Q: The target is glutaredoxin from Nitrospinota, possibly just one domain of it.

Target sequence: MKSISLIYSSSCPNYKPTRQMLEEIGLAFIEINQDDLHEGCFGKNFSSPTVLVDNDIVIFGGETDSSEGACTTNLPDNEELRNLLSGLT

Starting antibody Fv, numbered sequentially along each chain: VH: EVQLVQSGPEVKKPGASIKVSCRASGYTFTRFMITWVRQAPGQGLEWMGWINSYNGKTNSAQKFQGRVTMTTDTSTSTAYMEVRSLRSDDTAVYYCARFGGGLTGDEDDDYWGQGTLVTVSS VL: DIVMTQSPLSLPVTLGQPASISCRSSRGLDTSNGINHLNWFQQRPGQSPRRLIHNASNRDSGVPDRFSGSGSRTDFTLKISRVEAEDVGVYYCMQTKSSPYTFGQGTKVEIK

Structure prediction before any mutation:
């Protein structure tokens, strides 16, 4: 089984629509709250939200040039997210 | 299995430099930080810094900034740590480790290299 | 820099008896959500260190349940419920809250 991780920060609340879409698709996923990570954790380097498969493949989001306040822009809608995750359902 | 294998022991004179290698295997190298820690004989552990294996960004203790360079080679899954202008008080075992540096710091156990003894003497 | 202070620095113990090691930080190690970035390491004689506990109280895999971590903010404790011969070595606390990351001085555990 491939794993899905949702990486987010509460300072970028735009992750909430993404969380809801993942729940509606019915795929199991792990939440990674960047607010709880220590300074050296690799997970801090991602924009919020970022969705990973197998902790490796970026579905959308990705690593940012900034360690602070990096919010993902141009979030996929429900149909786009389903297409990006096709093959996992 | 995860393994970190370091280069062998070295004896150096004051003023020389040393480059310690740390070859990683058994995991996706670019998804974890590599941390460098040293231990002088009979002394405790001292954090030197970490390097992000994907983008090469580093964070190091201020006392080492200017003398220590950390790099990686992703094609060989190898991390390097160089100490320049060696002094006798740089005599230590130097460890590389993968701990607390993944996505969450909680998701994997730590793994350490076997250590590299660097002796700085005349 | 966050200073980590361990006590005792030397801890002779009797086999089968409990042991307790204290670690105090000069600043709080907690996040706004209450996560404490405090780790415990064991270094057996002649070996590389091994993490026992992360986030103050979470045992790493393969670590015997006789090891437990507790505490928050600035005061932390590692406990061994019943010391075994294999527990001889030096124990370090380490904070990963703020760079530079720092270790305590170490506590040498010996069988008396």
């Amino acid at each position: 089984m491939k794993s899905i991780s949702l990486i987010y920060s509460s300072s970028c609340p735009n992750y909430k629509p993404t969380r809801q879409m993942l729940e509606e698709i019915g795929l199991a996923f792990i939440e990674i709250n960047q607010d709880d990570l220590h300074e050296g954790c690799f997970g801090k380097n991602f924009s919020s939200p970022t969705v990973l498969v197998d902790n490796d493949i970026v579905i959308f989001g990705g690593e940012t040039d900034s360690s602070e306040g990096a919010c993902t822009t141009n979030l996929p809608d429900n149909e786009e997210l389903r297409n990006l995750l096709s093959g996992l359902t | 299995e995860v393994q970190l294998v370091q280069s062998g022991p070295e004896v150096k004179k004051p003023g020389a430099s040393i480059k310690v290698s740390c070859r990683a295997s058994g995991y996706t190298f670019t998804r974890f930080m590599i941390t460098w820690v040293r231990q002088a004989p009979g002394q405790g552990l001292e954090w030197m810094g970490w390097i992000n294996s994907y983008n090469g960004k580093t964070n190091s203790a201020q006392k080492f900034q200017g003398r220590v360079t950390m790099t990686t080679d992703t094609s060989t899954s190898t991390a390097y740590m160089e100490v320049r202008s060696l002094r006798s008080d740089d005599t230590a075992v130097y460890y590389c480790a993968r701990f607390g540096g993944g996505l969450t710091g909680d998701e994997d156990d730590d793994y350490w290299g076997q250590g590299t003894l660097v002796t700085v003497s005349s | 820099d966050i200073v980590m202070t361990q006590s005792p620095l030397s801890l002779p113990v009797t086999l089968g008896q409990p042991a307790s090691i204290s670690c105090r930080s000069s600043r709080g190690l907690d996040t706004s959500n209450g996560i404490n970035h405090l780790n415990w390491f064991q270094q057996r004689p002649g070996q590389s260190p091994r993490r026992l506990i992360h986030n103050a109280s979470n045992r790493d895999s393969g670590v015997p349940d006789r090891f437990s971590g507790s505490g928050s903010r600035t005061d932390f404790t590692l406990k061994i419920s019943r010391v075994e011969a294999e527990d001889v070595g030096v124990y370090y606390c380490m904070q990963t809250k703020s760079s530079p990351y720092t270790f305590g001085q170490g506590t040498k555990v010996e069988i008396k």

A: All structures here are computed, so every effect on binding is a prediction rather than a measurement.

Q: If the binder carries heavy-chain R31T/G101A, does binding get stronger?

A: No, it is predicted to weaken. In CDR-H1, Arg31 rests against target Phe42 and forms a salt bridge and a hydrogen bond with Asp56, while Gly101 in CDR-H3 grazes target Cys41 and Phe42. The mutant has no reliable pose, and either substitution could be responsible. The starting design remains the template, the best so far.

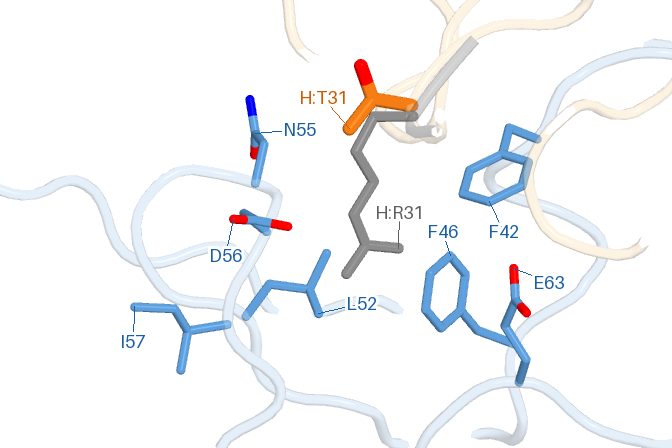
Heavy-chain R31T laid onto the earlier pose near target Phe42 and Asp56, with the old side chain gray, the new one orange and target residues blue. Throughout, dashed lines are the polar contacts of just the one model drawn; the text counts only contacts that most of the models share.

Q: What is the expected affinity change for heavy-chain G100E?

A: None to speak of. This CDR-H3 position trades a backbone hydrogen bond to target His38 for packing against it. A hydrogen bond to target Asp36 appears elsewhere, but some contacts with Phe42 and Phe46 disappear, so the changes may cancel. The template stays.

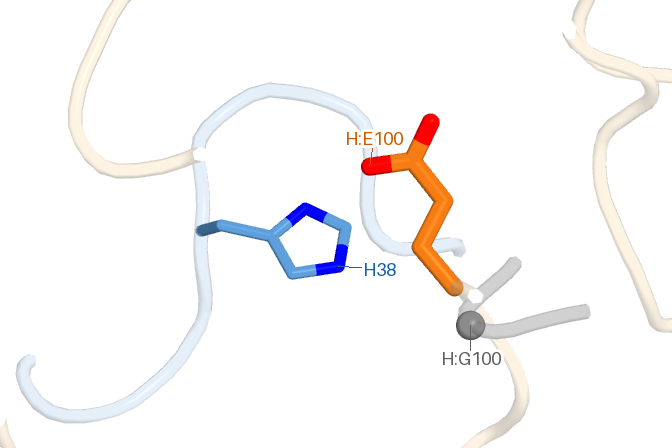
Heavy-chain G100E beside target His38.

Q: Suppose light-chain T96V is introduced. What happens to binding?

A: Predicted binding stays put, as does the template. Threonine and the similarly shaped valine both lean on target His38 from CDR-L3, suggesting the hydroxyl is dispensable.

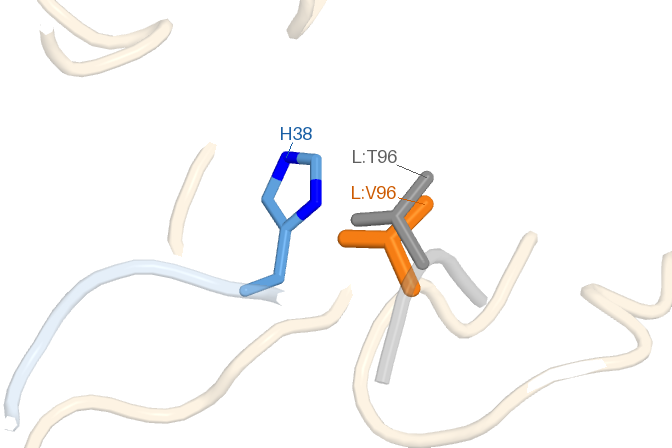
Light-chain T96V beside target His38.

Q: Predict the consequence of light-chain T96F for target engagement.

A: Probably weaker engagement, so it is dropped. No dependable pose emerges. Since threonine and valine both fit against target His38, the ring may simply be too large.

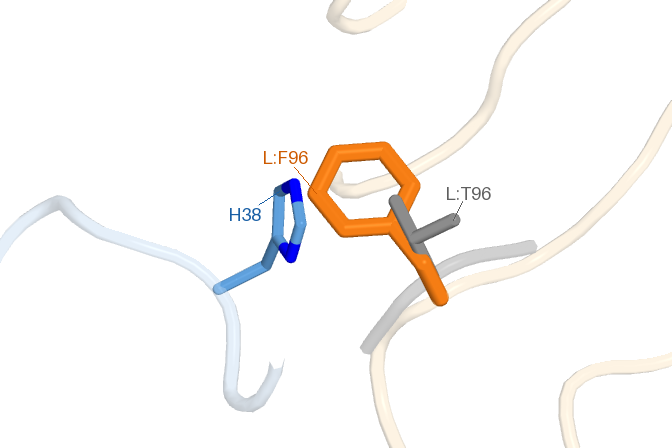
Light-chain T96F laid onto the earlier pose beside target His38.

Q: Does light-chain S98G damage the interface?

A: No, binding likely holds. This CDR-L3 serine only brushes target Glu39, and glycine makes no lasting contact, so there seems little to lose. The template is unchanged.

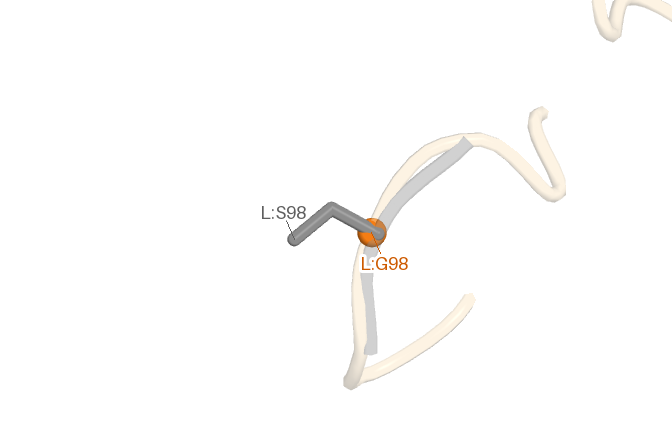
Light-chain S98G, with the old binder laid onto the new pose and no target residue close enough to draw.

Q: With heavy-chain G102V and light-chain H37F, does binding get stronger?

A: No, it is expected to weaken, and neither is kept. Heavy-chain Gly102 makes a backbone hydrogen bond with target Phe42. Light-chain His37, in CDR-L1, bonds to the backbone of target Asp36 and touches Leu37 and His38. Valine might crowd CDR-H3, and phenylalanine cannot make histidine's bond, but without a trustworthy pose the cause stays open.

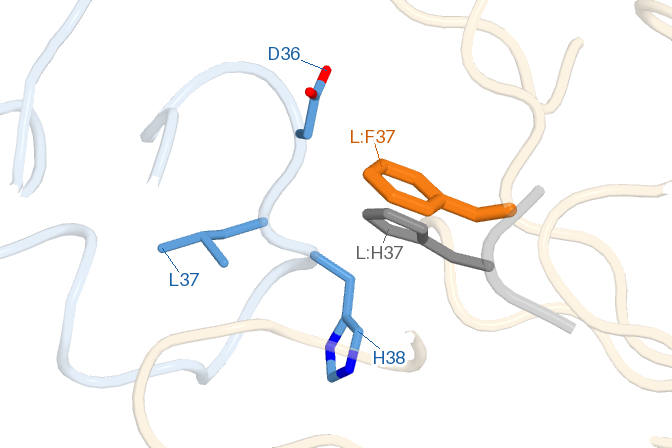
Light-chain H37F near target Asp36, Leu37 and His38.

Q: What affinity change is expected for heavy-chain L103F/E107D?

A: Essentially none, so the template stands. Leu103 in CDR-H3 nestles among target Ile32, Phe46, Leu52 and Asn55. Phenylalanine keeps these and adds Ile7 and Phe42, though two other binder residues lose touch with Phe42. Heavy-chain Asp107 gives up glutamate's marginal contact with target Asn55. This largely hydrophobic patch seems to accept a single ring.

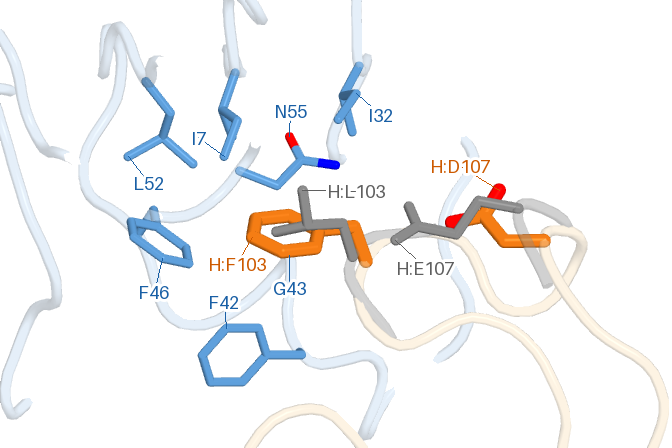
Heavy-chain L103F/E107D with target Ile7, Ile32, Phe42, Phe46, Leu52 and Asn55.

Q: What happens to binding with heavy-chain M33E/Y54P?

A: Predicted binding increases, and this becomes the template. In CDR-H1, Met33 lies against target Gly40 and Phe42; glutamate keeps Gly40 and hydrogen-bonds to His38. In CDR-H2, Tyr54 touches target Phe42 and Glu63, proline only Phe42. Heavy-chain Asn52 leaves Phe42 and bonds to target Asn45 and the Gly40 backbone. The new polar contacts may outweigh the lost packing, but neither substitution can be credited alone.

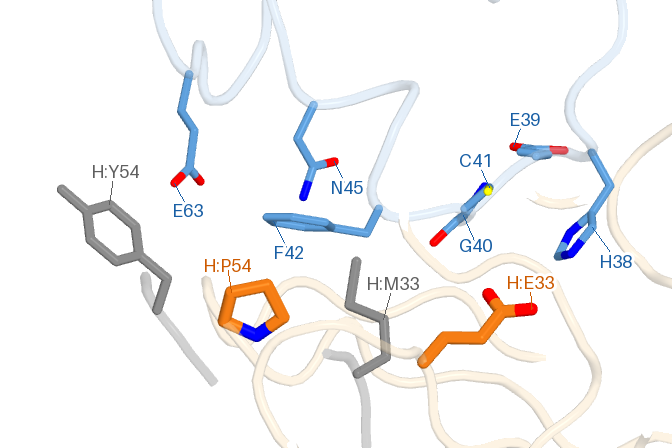
Heavy-chain M33E/Y54P with target His38, Gly40, Phe42, Asn45 and Glu63.

Q: Predict the consequence of heavy-chain R31S.

A: Probably weaker engagement, so arginine stays. In this template it lies against target Phe42, bonds to the Asn55 backbone and pairs with Asp56. Serine, like the earlier threonine mutant, yields no convincing pose, suggesting that short side chains cannot replace arginine's reach.

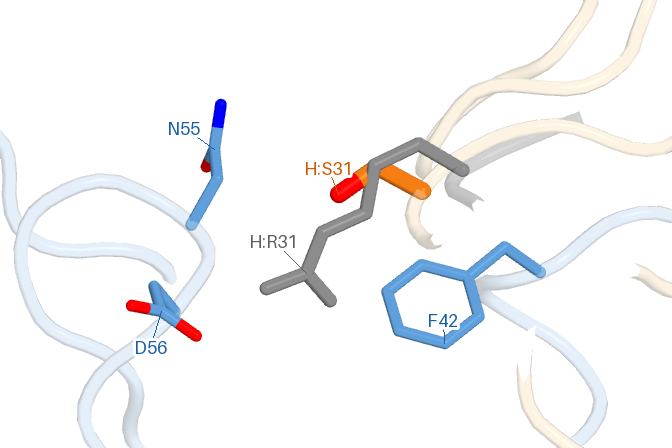
Heavy-chain R31S near target Phe42, Asn55 and Asp56.

Q: Does heavy-chain T104H harm the interface?

A: No, it likely benefits binding, and the mutant takes over as the template. Histidine keeps this CDR-H3 position against target Ile32 and adds a hydrogen bond to Asn55, plausibly because its ring offers both a flat face and polar nitrogens. Elsewhere, heavy-chain Asn59 gains a bond to target Glu39, while heavy-chain Glu33 loses its bond to target His38.

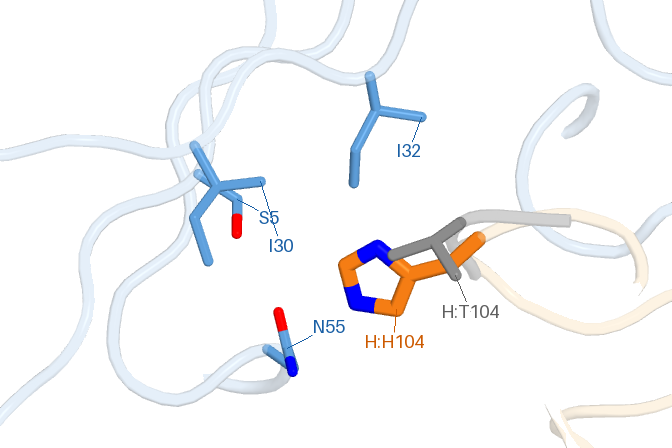
Heavy-chain T104H with target Ile32 and Asn55.

Q: If the binder carries heavy-chain G102Q/L103I, does binding strengthen?

A: No, it is predicted to weaken sharply, and both are discarded. In the template, Gly102 bonds backbone to backbone with target Gly43, and Leu103 fills the hydrophobic patch. Added bulk at 102 or branching near the backbone at 103 could disturb that fit, but the mutant has no credible pose to show which.

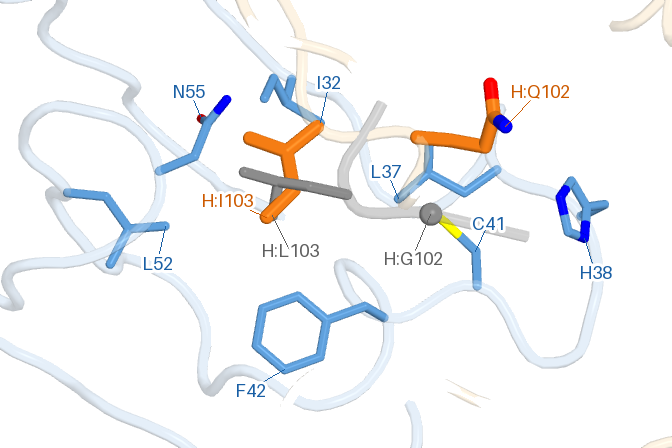
Heavy-chain G102Q/L103I near target Ile32, Phe42, Leu52 and Asn55.

Q: What is the expected affinity change for heavy-chain G101T?

A: A large decrease, so glycine stays. Its backbone bonds with target Phe42, whereas threonine presses against Phe42 and bonds with Gly43. Heavy-chain Gly102 loses its own bond to target Gly43, and heavy-chain Leu103 shifts from target Phe46 toward Ile7. A side chain here seems to push the loop out of register, which could also apply to the earlier alanine.

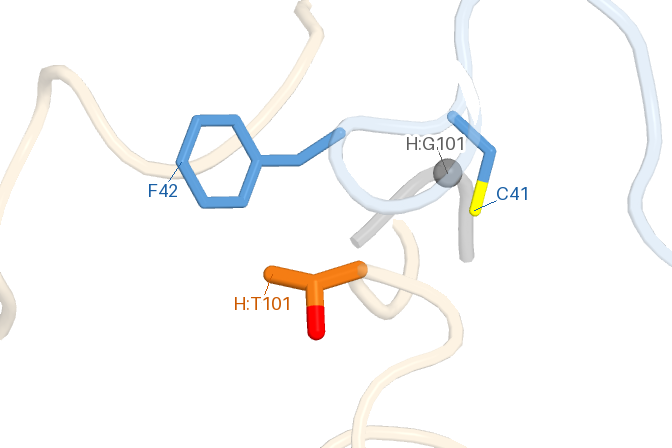
Heavy-chain G101T near target Cys41 and Phe42, with the old binder laid onto the new pose.

Q: Suppose heavy-chain L103W is introduced. What happens to binding?

A: Predicted binding decreases steeply, so leucine stays. Tryptophan reaches target Ile7 and Gly43 but leaves Asn55. Hydrogen bonds from heavy-chain Asn52, Gly102 and Asp106 to target Gly40, Gly43 and His38, respectively, vanish, although heavy-chain Glu33 regains its bond. The double ring may be too bulky for a patch that accommodates phenylalanine.

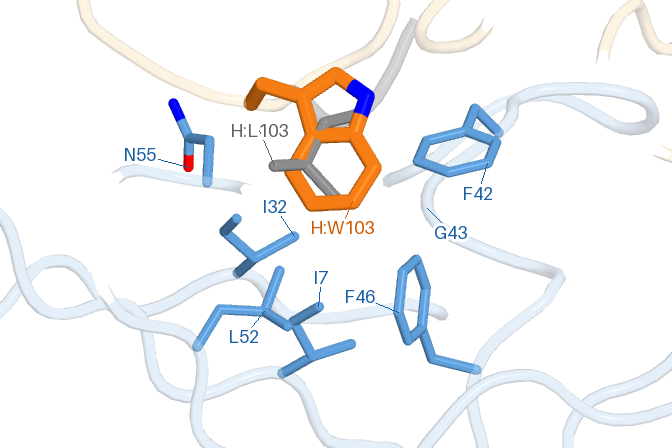
Heavy-chain L103W with target Ile7, Ile32, Phe42, Gly43, Phe46 and Leu52.

Q: Predict the consequence of heavy-chain D106N with light-chain T31S.

A: Probably much weaker engagement, so neither is kept. Heavy-chain Asp106 in CDR-H3 hydrogen-bonds to target His38, which the neutral asparagine only skims. Light-chain Thr31 in CDR-L1 touches and bonds to target Asp36, whereas serine just grazes Asp35. Light-chain Asn33 and His37 also lose contacts with target Asp36. Either substitution could be loosening this polar network.

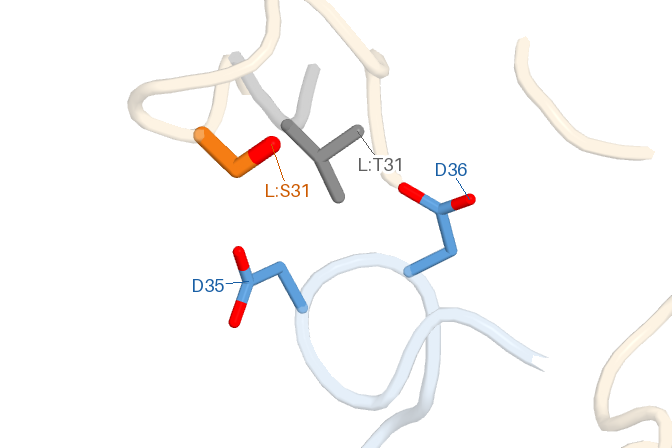
Light-chain T31S near target Asp35 and Asp36.

Q: Does heavy-chain T30R damage the interface?

A: No, binding likely benefits, making this the template. The CDR-H1 threonine hardly meets target Phe42, while the long, positive arginine forms a salt bridge with target Glu63. Heavy-chain Glu33 also recovers its bond to target His38. These gains apparently outweigh losing heavy-chain Arg31's salt bridge to target Asp56 and heavy-chain Asn59's bond to target Glu39.

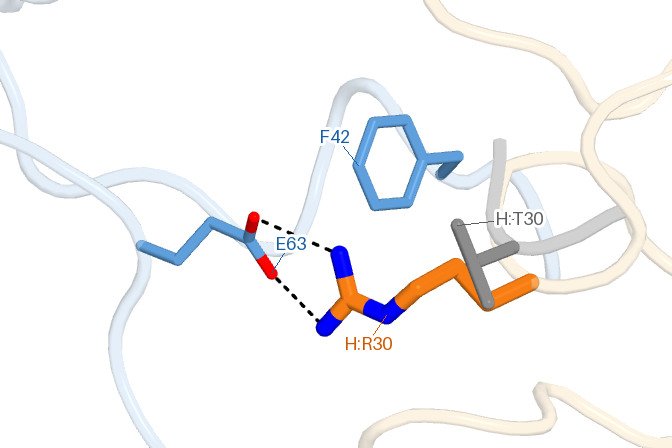
Heavy-chain T30R with target Phe42 and Glu63.

Q: Which design is best overall?

A: The one carrying heavy-chain T30R/M33E/Y54P/T104H and the original light chain. It is predicted to bind far better than the start, with moderate confidence in its interface.

Its sequence: VH: EVQLVQSGPEVKKPGASIKVSCRASGYTFRRFEITWVRQAPGQGLEWMGWINSPNGKTNSAQKFQGRVTMTTDTSTSTAYMEVRSLRSDDTAVYYCARFGGGLHGDEDDDYWGQGTLVTVSS VL: DIVMTQSPLSLPVTLGQPASISCRSSRGLDTSNGINHLNWFQQRPGQSPRRLIHNASNRDSGVPDRFSGSGSRTDFTLKISRVEAEDVGVYYCMQTKSSPYTFGQGTKVEIK

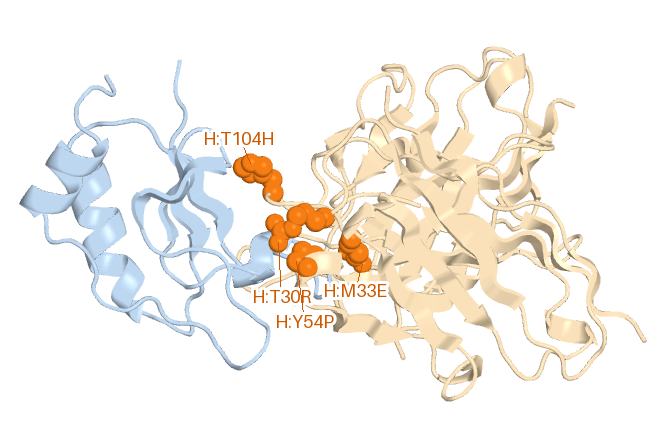
The final complex, with the target pale blue, the binder pale orange and side chains that differ from the start as orange spheres.

Q: What does this target want from a binder?

A: The predictions favor glycines at heavy-chain 101 and 102, whose backbones pair with target Phe42 and Gly43. Heavy-chain 103 suits leucine, or perhaps phenylalanine, against target Ile32, Phe42, Phe46 and Leu52, and histidine at 104 adds a bond to target Asn55.

Around that core, they favor heavy-chain Arg30 facing target Glu63 and heavy-chain Arg31 reaching target Phe42 and Asn55. Heavy-chain Glu33 and Asp106 offer acidic partners to target His38, with Glu33 supported only in combination with heavy-chain Pro54. Light-chain Thr31, Asn33 and His37 supply hydrogen bonds to target Asp36.

They disfavor short side chains at heavy-chain 31, threonine at heavy-chain 101, tryptophan at heavy-chain 103 and phenylalanine at light-chain 96. Replacing heavy-chain Gly102 or Asp106, or light-chain Thr31 or His37, also looks risky, though that evidence comes only from paired substitutions.